The binder covered a largely greasy stretch of its target, a VapC family toxin from a type II toxin-antitoxin system of Coriobacteriia. Leucines, phenylalanines and prolines from several helices and loops made up much of this surface, with acidic and basic side chains around the rim.

The target sequence: MIYLDTSTCVGLLRGDISVSPATMHSIAPTELGIPVVVESELLIAATQSRDAERNTQIVRQFLLPFDKVPYDSSCCNLHCRIRLHLESVGAPTGTNIIVIAAMAMRHDATLLTCSPDLYRRIPGLKMVECGNDLEESLRLC

The starting design, an 89-residue minibinder: MDLIAFFFSGGISSEEYEEFRERMREKAKKDPGFKKRVYELEREISFVKKKKLSDLSEEEQERLQEIARKLRLLIIALMSGSFSYEKDN

Predicted starting complex, target first:
């Protein structure tokens, strides 16, 4: 199970991450998940863009094939531990980053992110940096 | 059978569905690798053509889930770079 965070989804939608249909046949199918908070962040980014109506539709189409992973009470103990740890080491971190990390850890998922520095202080999080090529990055997971 | 209609539970408008279909068509015209993957998935899903979803065996349901995973990658390829082209207007 691989979770895509907001930075990876934005990178894909902007074309900063190469995706080649010709090479995808060589990759074994894997489960991709989208934490529901990532959907919220993508909709905010689209709404704040110059062409909000069109970009919102693009976000909805991009997310259509995914089951959005819910955030529920099963993640709350991890959320608490992560936040208290980050406070103890003086690493202020946004709530959505902690939510994403807690969800990934609760479900034993690997986080694929273009912004690994946001998560580097979270112990026990499995993560892979998404490079310029989606297929290469998925192979590292 | 239409991959988009088959795999996506409701929640999109007729207009959204048709725009999505047109985007798929346009990508396939420009990208032979994308076109090939679409045809391959359409062939893989053909086993459900005359079946109700409730009648699928456990093995057939697993096969359908594998096709769904492949479709997610294909949609990522379709939607890649979509934000940037709106600025030409």
């Amino acid at each position: 199970m691989i979770y895509l965070d907001t930075s990876t989804c934005v990178g894909l939608l902007r074309g900063d991450i190469s995706v080649s249909p010709a090479t995808m046949h060589s990759i074994a199918p894997t489960e991709l998940g989208i934490p529901v908070v990532v959907e919220s962040e993508l909709l905010i980014a689209a709404t704040q863009s110059r062409d909000a109506e069109r970009n919102t539709q693009i976000v909805r189409q991009f997310l259509l094939p995914f089951d959005k992973v819910p955030y529920d009470s099963s993640c709350c103990n991890l959320h608490c531990r992560i936040r208290l740890h980050l406070e103890s080491v003086g690493a202020p971190t946004g709530t959505n980053i902690i939510v994403i990390a807690a969800m990934a850890m609760r479900h034993d998922a690997t986080l694929l992110t273009c912004s690994p520095d946001l998560y580097r202080r979270i112990p026990g999080l499995k993560m892979v940096e998404c490079g310029n090529d989606l297929e290469e990055s998925l192979r590292l997971c | 059978m239409d991959l988009i209609a088959f795999f996506f539970s409701g929640g999109i408008s007729s207009e959204e569905y048709e725009e999505f279909r047109e985007r798929m068509r346009e990508k396939a015209k420009k990208d032979p690798g994308f076109k090939k993957r679409v045809y391959e998935l359409e062939r893989e899903i053909s086993f459900v053509k005359k079946k109700k979803l409730s009648d699928l065996s456990e093995e057939e349901q697993e096969r359908l889930q594998e096709i769904a995973r492949k479709l997610r990658l294909l949609i990522i390829a379709l939607m890649s770079g979509s934000f940037s082209y709106e600025k030409d207007n």

All structures here were predicted, and every verdict on binding was computed from them rather than measured.

The binder's fourth helix lay across the site, with Arg69 and Arg72 pairing with the target's Glu31, and Ile76 and Met79 meeting its hydrophobic side chains. The loop that followed, Ser80 to Phe83, hydrogen-bonded to the target backbone at Leu12 and Leu13. Each step applied one or two substitutions to the parent, meaning the best design so far.

The first step combined I76W and G81M, and my guess from the prediction was that they weakened binding greatly. The variant could not be placed reliably on the target. In the parent, Ile76 had nestled among the target's Leu12, Val19, Phe66 and Leu134, while Gly81 made backbone hydrogen bonds to Leu12 and Leu13. Either larger side chain might have crowded its site.

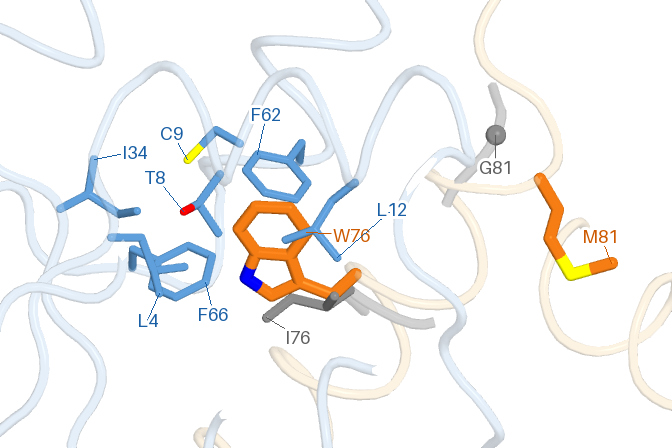
I76W and G81M laid onto the parent's pose near the target's Leu12, Phe62 and Phe66, with old side chains gray, new ones orange and target residues blue. Here and below, any dashes link polar atoms that lie close in one sampled model; the discussion ignores those that don't recur across predictions.

The binder bearing F34I was predicted to underperform the parent by a wide margin. In the third helix, isoleucine touched the target's Pro21 just as phenylalanine had, although the binder's Phe20 lost contact with Leu64. A flat aromatic ring may suit the proline better, but the contacts hardly explained so large a drop.

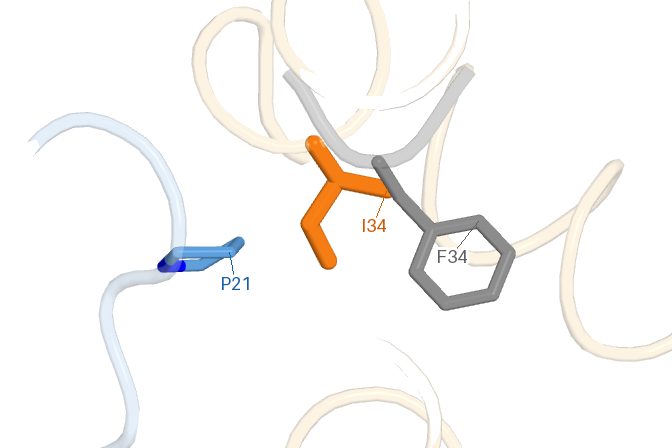
F34I beside the target's Pro21.

Set against the parent, the M79Q variant showed far inferior computed binding. Met79 had lain against the target's Ile58, Gln61 and Phe62, and glutamine reached only Phe62. The salt bridge from the binder's Arg72 and the hydrogen bond from its Ser80 also disappeared. A small polar amide was probably a poor cover for this mostly hydrophobic patch.

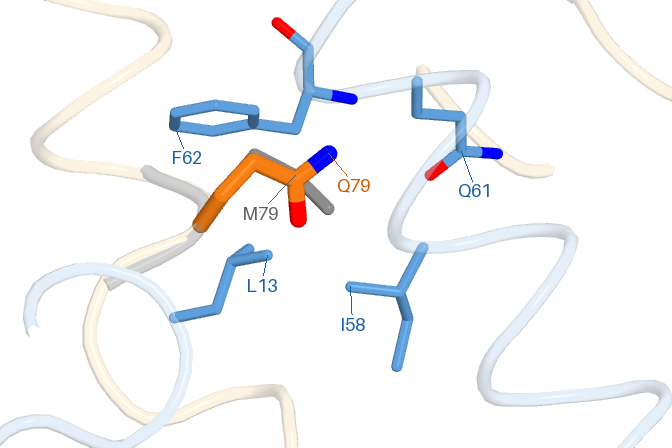
M79Q with the target's Ile58, Gln61 and Phe62.

Introducing R69L lowered the predicted affinity. Arg69 had stretched along the target's Pro29, Thr30 and Glu31, pairing with the glutamate. Leucine touched Pro29 and Leu32 but had no charge to offer, and the binder's Arg72 let go of Glu31 too. A new salt bridge from the binder's Asp88 to the target's Arg50 apparently did not compensate.

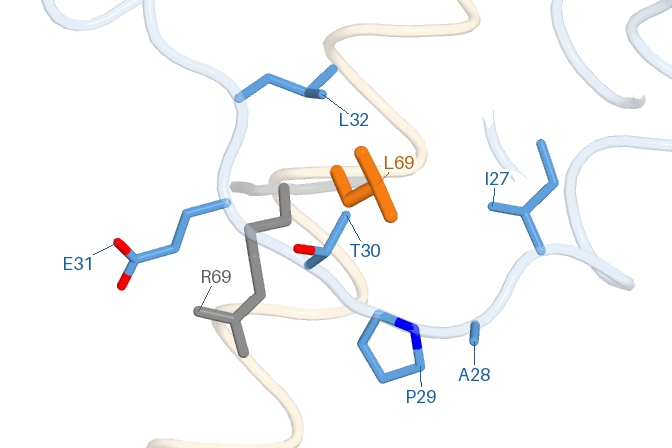
R69L along the target's Pro29, Thr30, Glu31 and Leu32.

With F20Q and M79I, modelled binding came out much weaker than the parent's, and no dependable arrangement of the complex emerged. Phe20, in the second helix, had rested on the target's Gln61 and Leu64. Glutamine made that spot polar, while isoleucine at 79 was shorter and stiffer than methionine. Either could have been responsible.

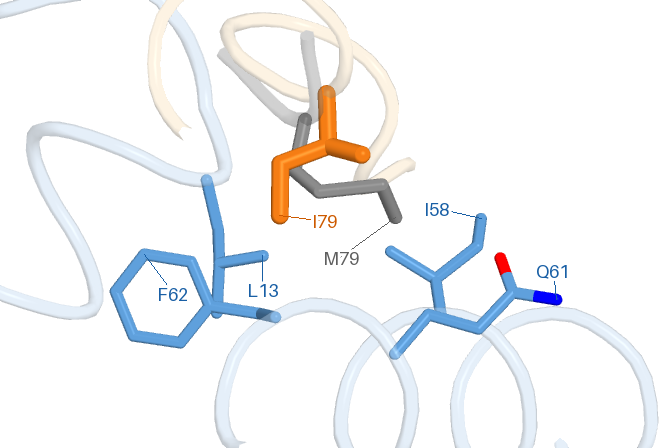
M79I with the target's Ile58, Gln61 and Phe62.

For K87E, the prediction suggested that binding was essentially unchanged. Lys87, in the binder's tail, had only grazed the target's Asp51, whereas glutamate formed a salt bridge with Arg14. Exposed ion pairs compete with water and often gain little, which may have been the case here. The substitution was not kept.

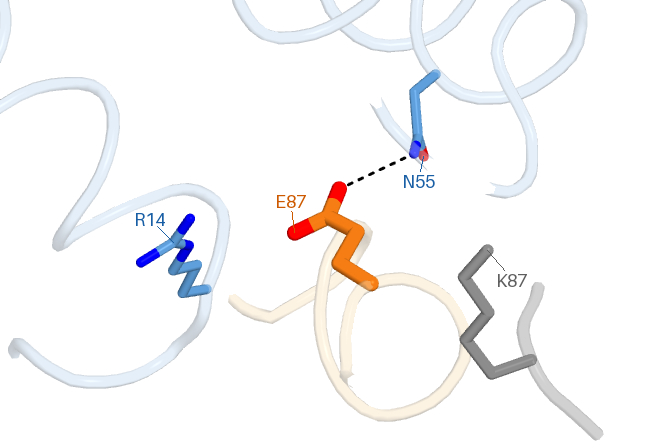
K87E near the target's Arg14 and Asn55, with the old binder laid onto the new pose.

The binder bearing E66D performed like the parent in the prediction. Both acids touched the target's Pro29 from the fourth helix, so the shorter side chain seemed sufficient. The starting design remained the parent.

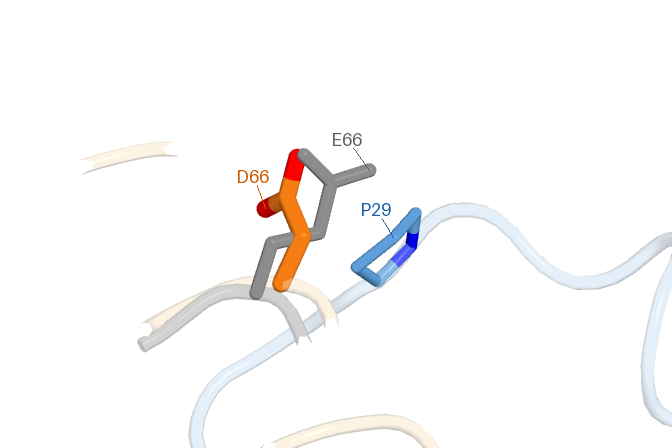
E66D beside the target's Pro29.

When the variant with E19Q and F34L was compared with the parent, its predicted binding was inferior. Glu19 had hydrogen-bonded to the target's Gln57, but glutamine merely brushed Gln57 and Gln61. Leu34 still met the target's Pro21, while the binder's Arg37 slipped off it. This again suggested a preference for the ring at 34, though the lost hydrogen bond could also have mattered.

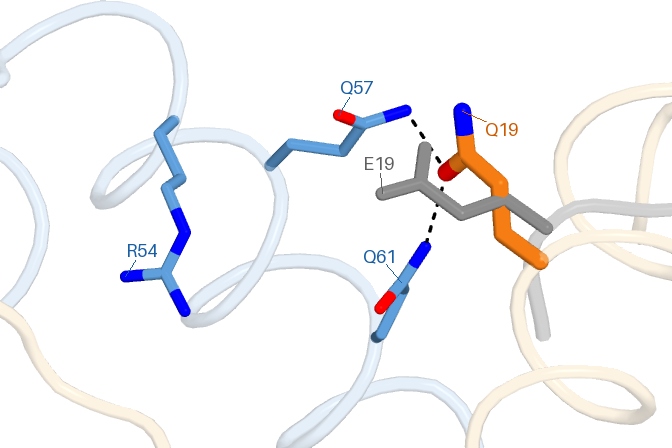
E19Q near the target's Arg54, Gln57 and Gln61.

Introducing F20M and A68K raised the predicted affinity, and this variant became the parent. Methionine kept phenylalanine's contacts with the target's Gln61 and Leu64, perhaps fitting them more easily with its flexible chain. Ala68 had made no consistent contact, but lysine reached the target's Asp67 to form a salt bridge. The binder's Arg72 also paired with Asp67, and Glu19 gained a hydrogen bond to Gln61. This step alone could not divide the credit.

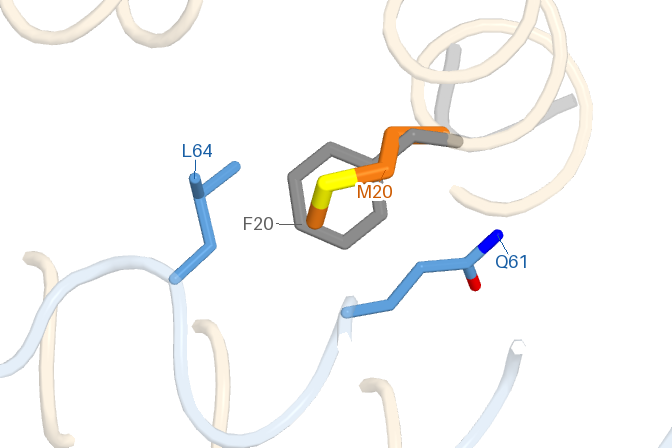
F20M with the target's Gln61 and Leu64.

With S82A, computed binding came out far weaker than for the new parent. Alanine preserved the backbone hydrogen bond to the target's Leu13 and the contact with Ile58, but a hydrogen bond to Arg54 was lost, and the binder's Ser80 left Val19. Because the lost bond had involved serine's backbone, I suspected that the hydroxyl helped indirectly, by shaping the loop.

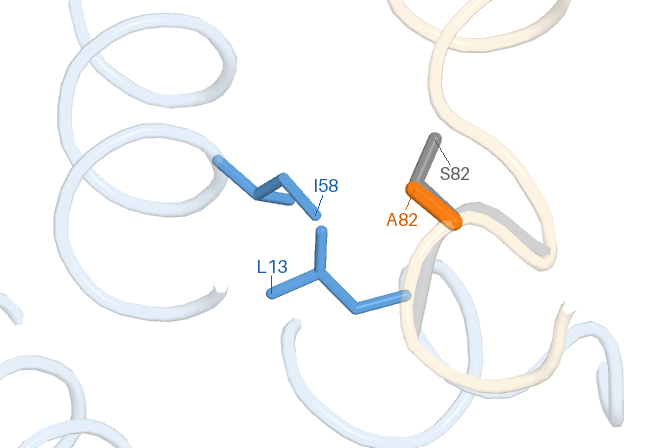
S82A beside the target's Leu13 and Ile58.

My reading of the prediction for R72M and G81V was that they weakened binding sharply. Arg72 had paired with the target's Glu31 and Asp67 and hydrogen-bonded to the backbone of Pro65. Methionine made only nonpolar contacts, with Leu32, Pro65 and Phe66, and the binder's Arg69 lost its salt bridge as well. Val81 gave up glycine's backbone bonds to Leu12 and Leu13, perhaps because a branched residue could not adopt the same loop shape.

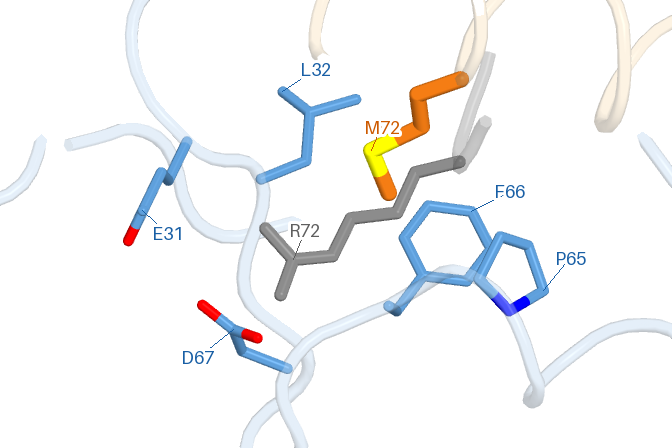
R72M among the target's Glu31, Leu32, Pro65, Phe66 and Asp67.

The binder bearing E86K was predicted to underperform the parent. Glu86, in the tail, had formed a salt bridge with the target's Arg50, and lysine found no lasting partner. Reversing the charge probably turned attraction into repulsion.

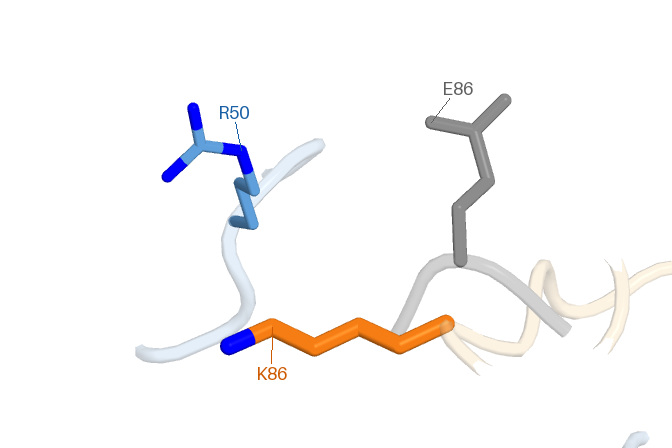
E86K near the target's Arg50.

Set against the parent, the M20F variant had far inferior modelled binding. The restored phenylalanine touched the target's Gln61 but not Leu64, and the binder's Arg72 lost contact with Pro65 and Asp67. Since Lys68 remained, this step isolated position 20: methionine mattered to the earlier gain, and the lysine was not enough without it.

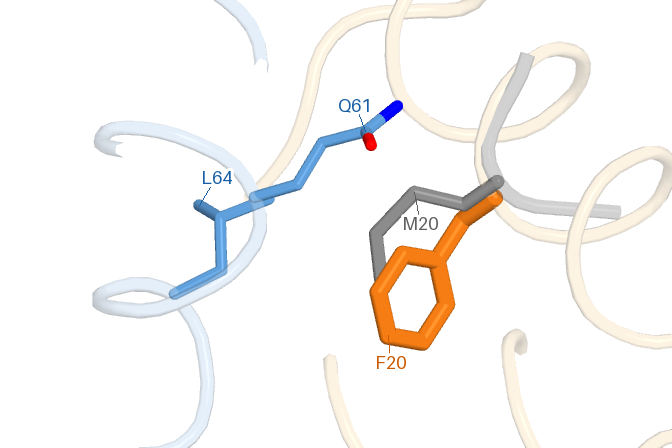
M20F with the target's Gln61 and Leu64.

Introducing E19N and R72I kept the predicted affinity about level, and the parent stayed. Asparagine preserved the hydrogen bond to the target's Gln61. Isoleucine held on to Pro65 and Phe66 while giving up arginine's salt bridges and hydrogen bond, and the binder's Arg37 gained a hydrogen bond to His25. Arginine at 72 therefore looked dispensable in this combination, which cast more suspicion on G81V in the earlier pair.

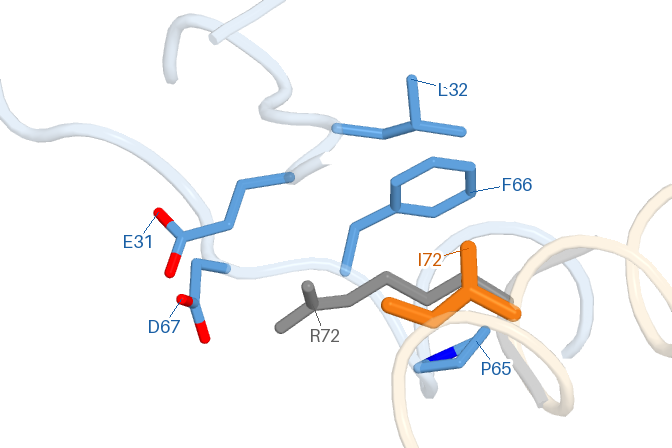
R72I among the target's Glu31, Leu32, Pro65, Phe66 and Asp67.

With M79Y, predicted binding came out stronger, and the variant became the parent. Tyrosine covered the target's Ile58, Gln61 and Phe62 as methionine had, and added a hydrogen bond to Gln61, which lost its bond to the binder's Arg23. The binder's Ile75 also reached Phe62, and Arg37 bonded to His25. Unlike glutamine, tyrosine offered a polar group along with a broad nonpolar face, which probably explained the difference.

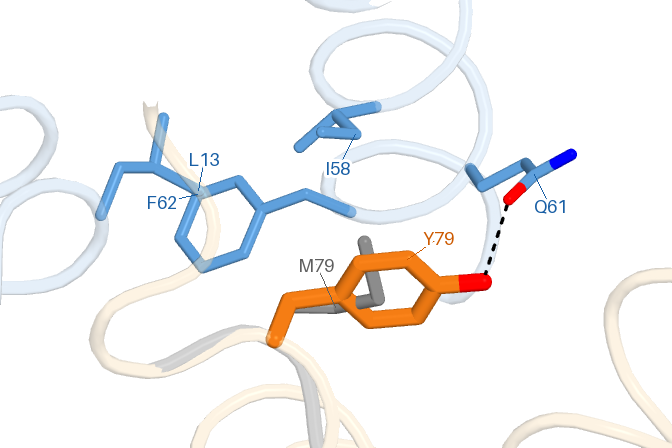
M79Y with the target's Ile58, Gln61 and Phe62.

Going by the prediction, my guess was that I76V weakened binding. Valine still touched the target's Leu12, Val19, Phe62 and Phe66 but, being a carbon smaller, no longer reached Leu134. The binder's Lys68 salt bridge and the contact between its Ile75 and Phe62 also went. The pocket was probably left underfilled.

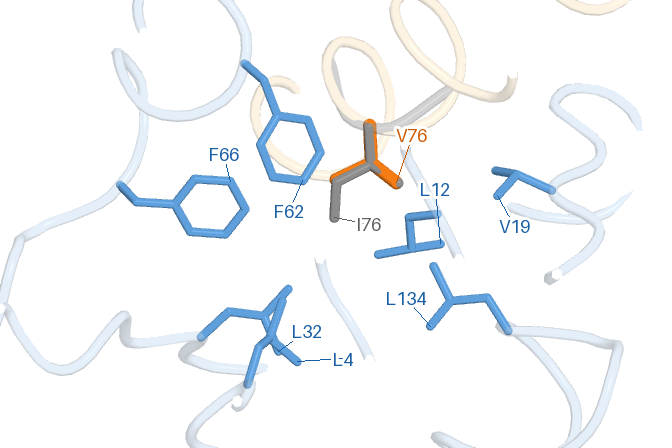
I76V among the target's Leu12, Val19, Phe62, Phe66 and Leu134.

The best design overall thus carried F20M, A68K and M79Y. It had a confidently modelled interface and was predicted to bind far better than the starting design.

Its sequence: MDLIAFFFSGGISSEEYEEMRERMREKAKKDPGFKKRVYELEREISFVKKKKLSDLSEEEQERLQEIKRKLRLLIIALYSGSFSYEKDN

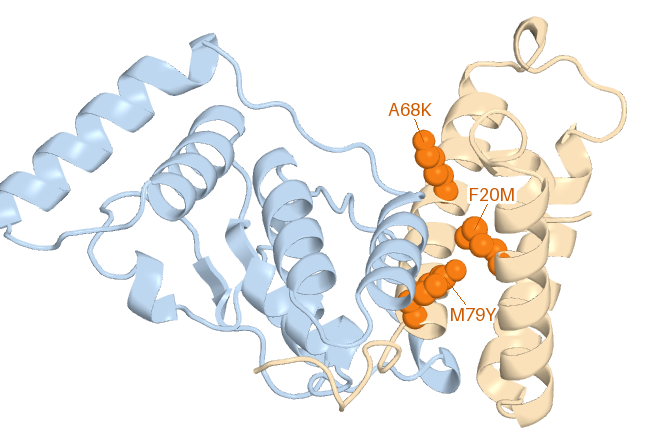
The final complex, with the target pale blue, the binder pale orange and the side chains that differ from the start as orange spheres.

For this target, the predictions favored a well-fitted hydrophobic center. Binder position 76 did best with isoleucine in the pocket around the target's Leu12, Phe66 and Leu134, and position 79 with tyrosine, covering Ile58 and Phe62 while bonding to Gln61. On the flanks, they favored methionine at 20 against Leu64 and phenylalanine at 34 against Pro21. The loop along the target's Leu12 and Leu13 was best left with Ser82 and probably Gly81, although that glycine was only ever replaced alongside another residue. The neighboring Phe83 made extensive contacts but was never varied.

At the rim, the predictions favored the binder's Arg69 facing Glu31 and its Glu86 facing Arg50. Lys68 paired with the target's Asp67, though its own benefit remained uncertain, and positions 19, 66, 72 and 87 each tolerated an alternative. The changes to avoid were shrinking position 76, putting a small polar group at 79, removing the ring at 34, disturbing the backbone-bonded loop, and giving up the charge at 69 or reversing it at 86.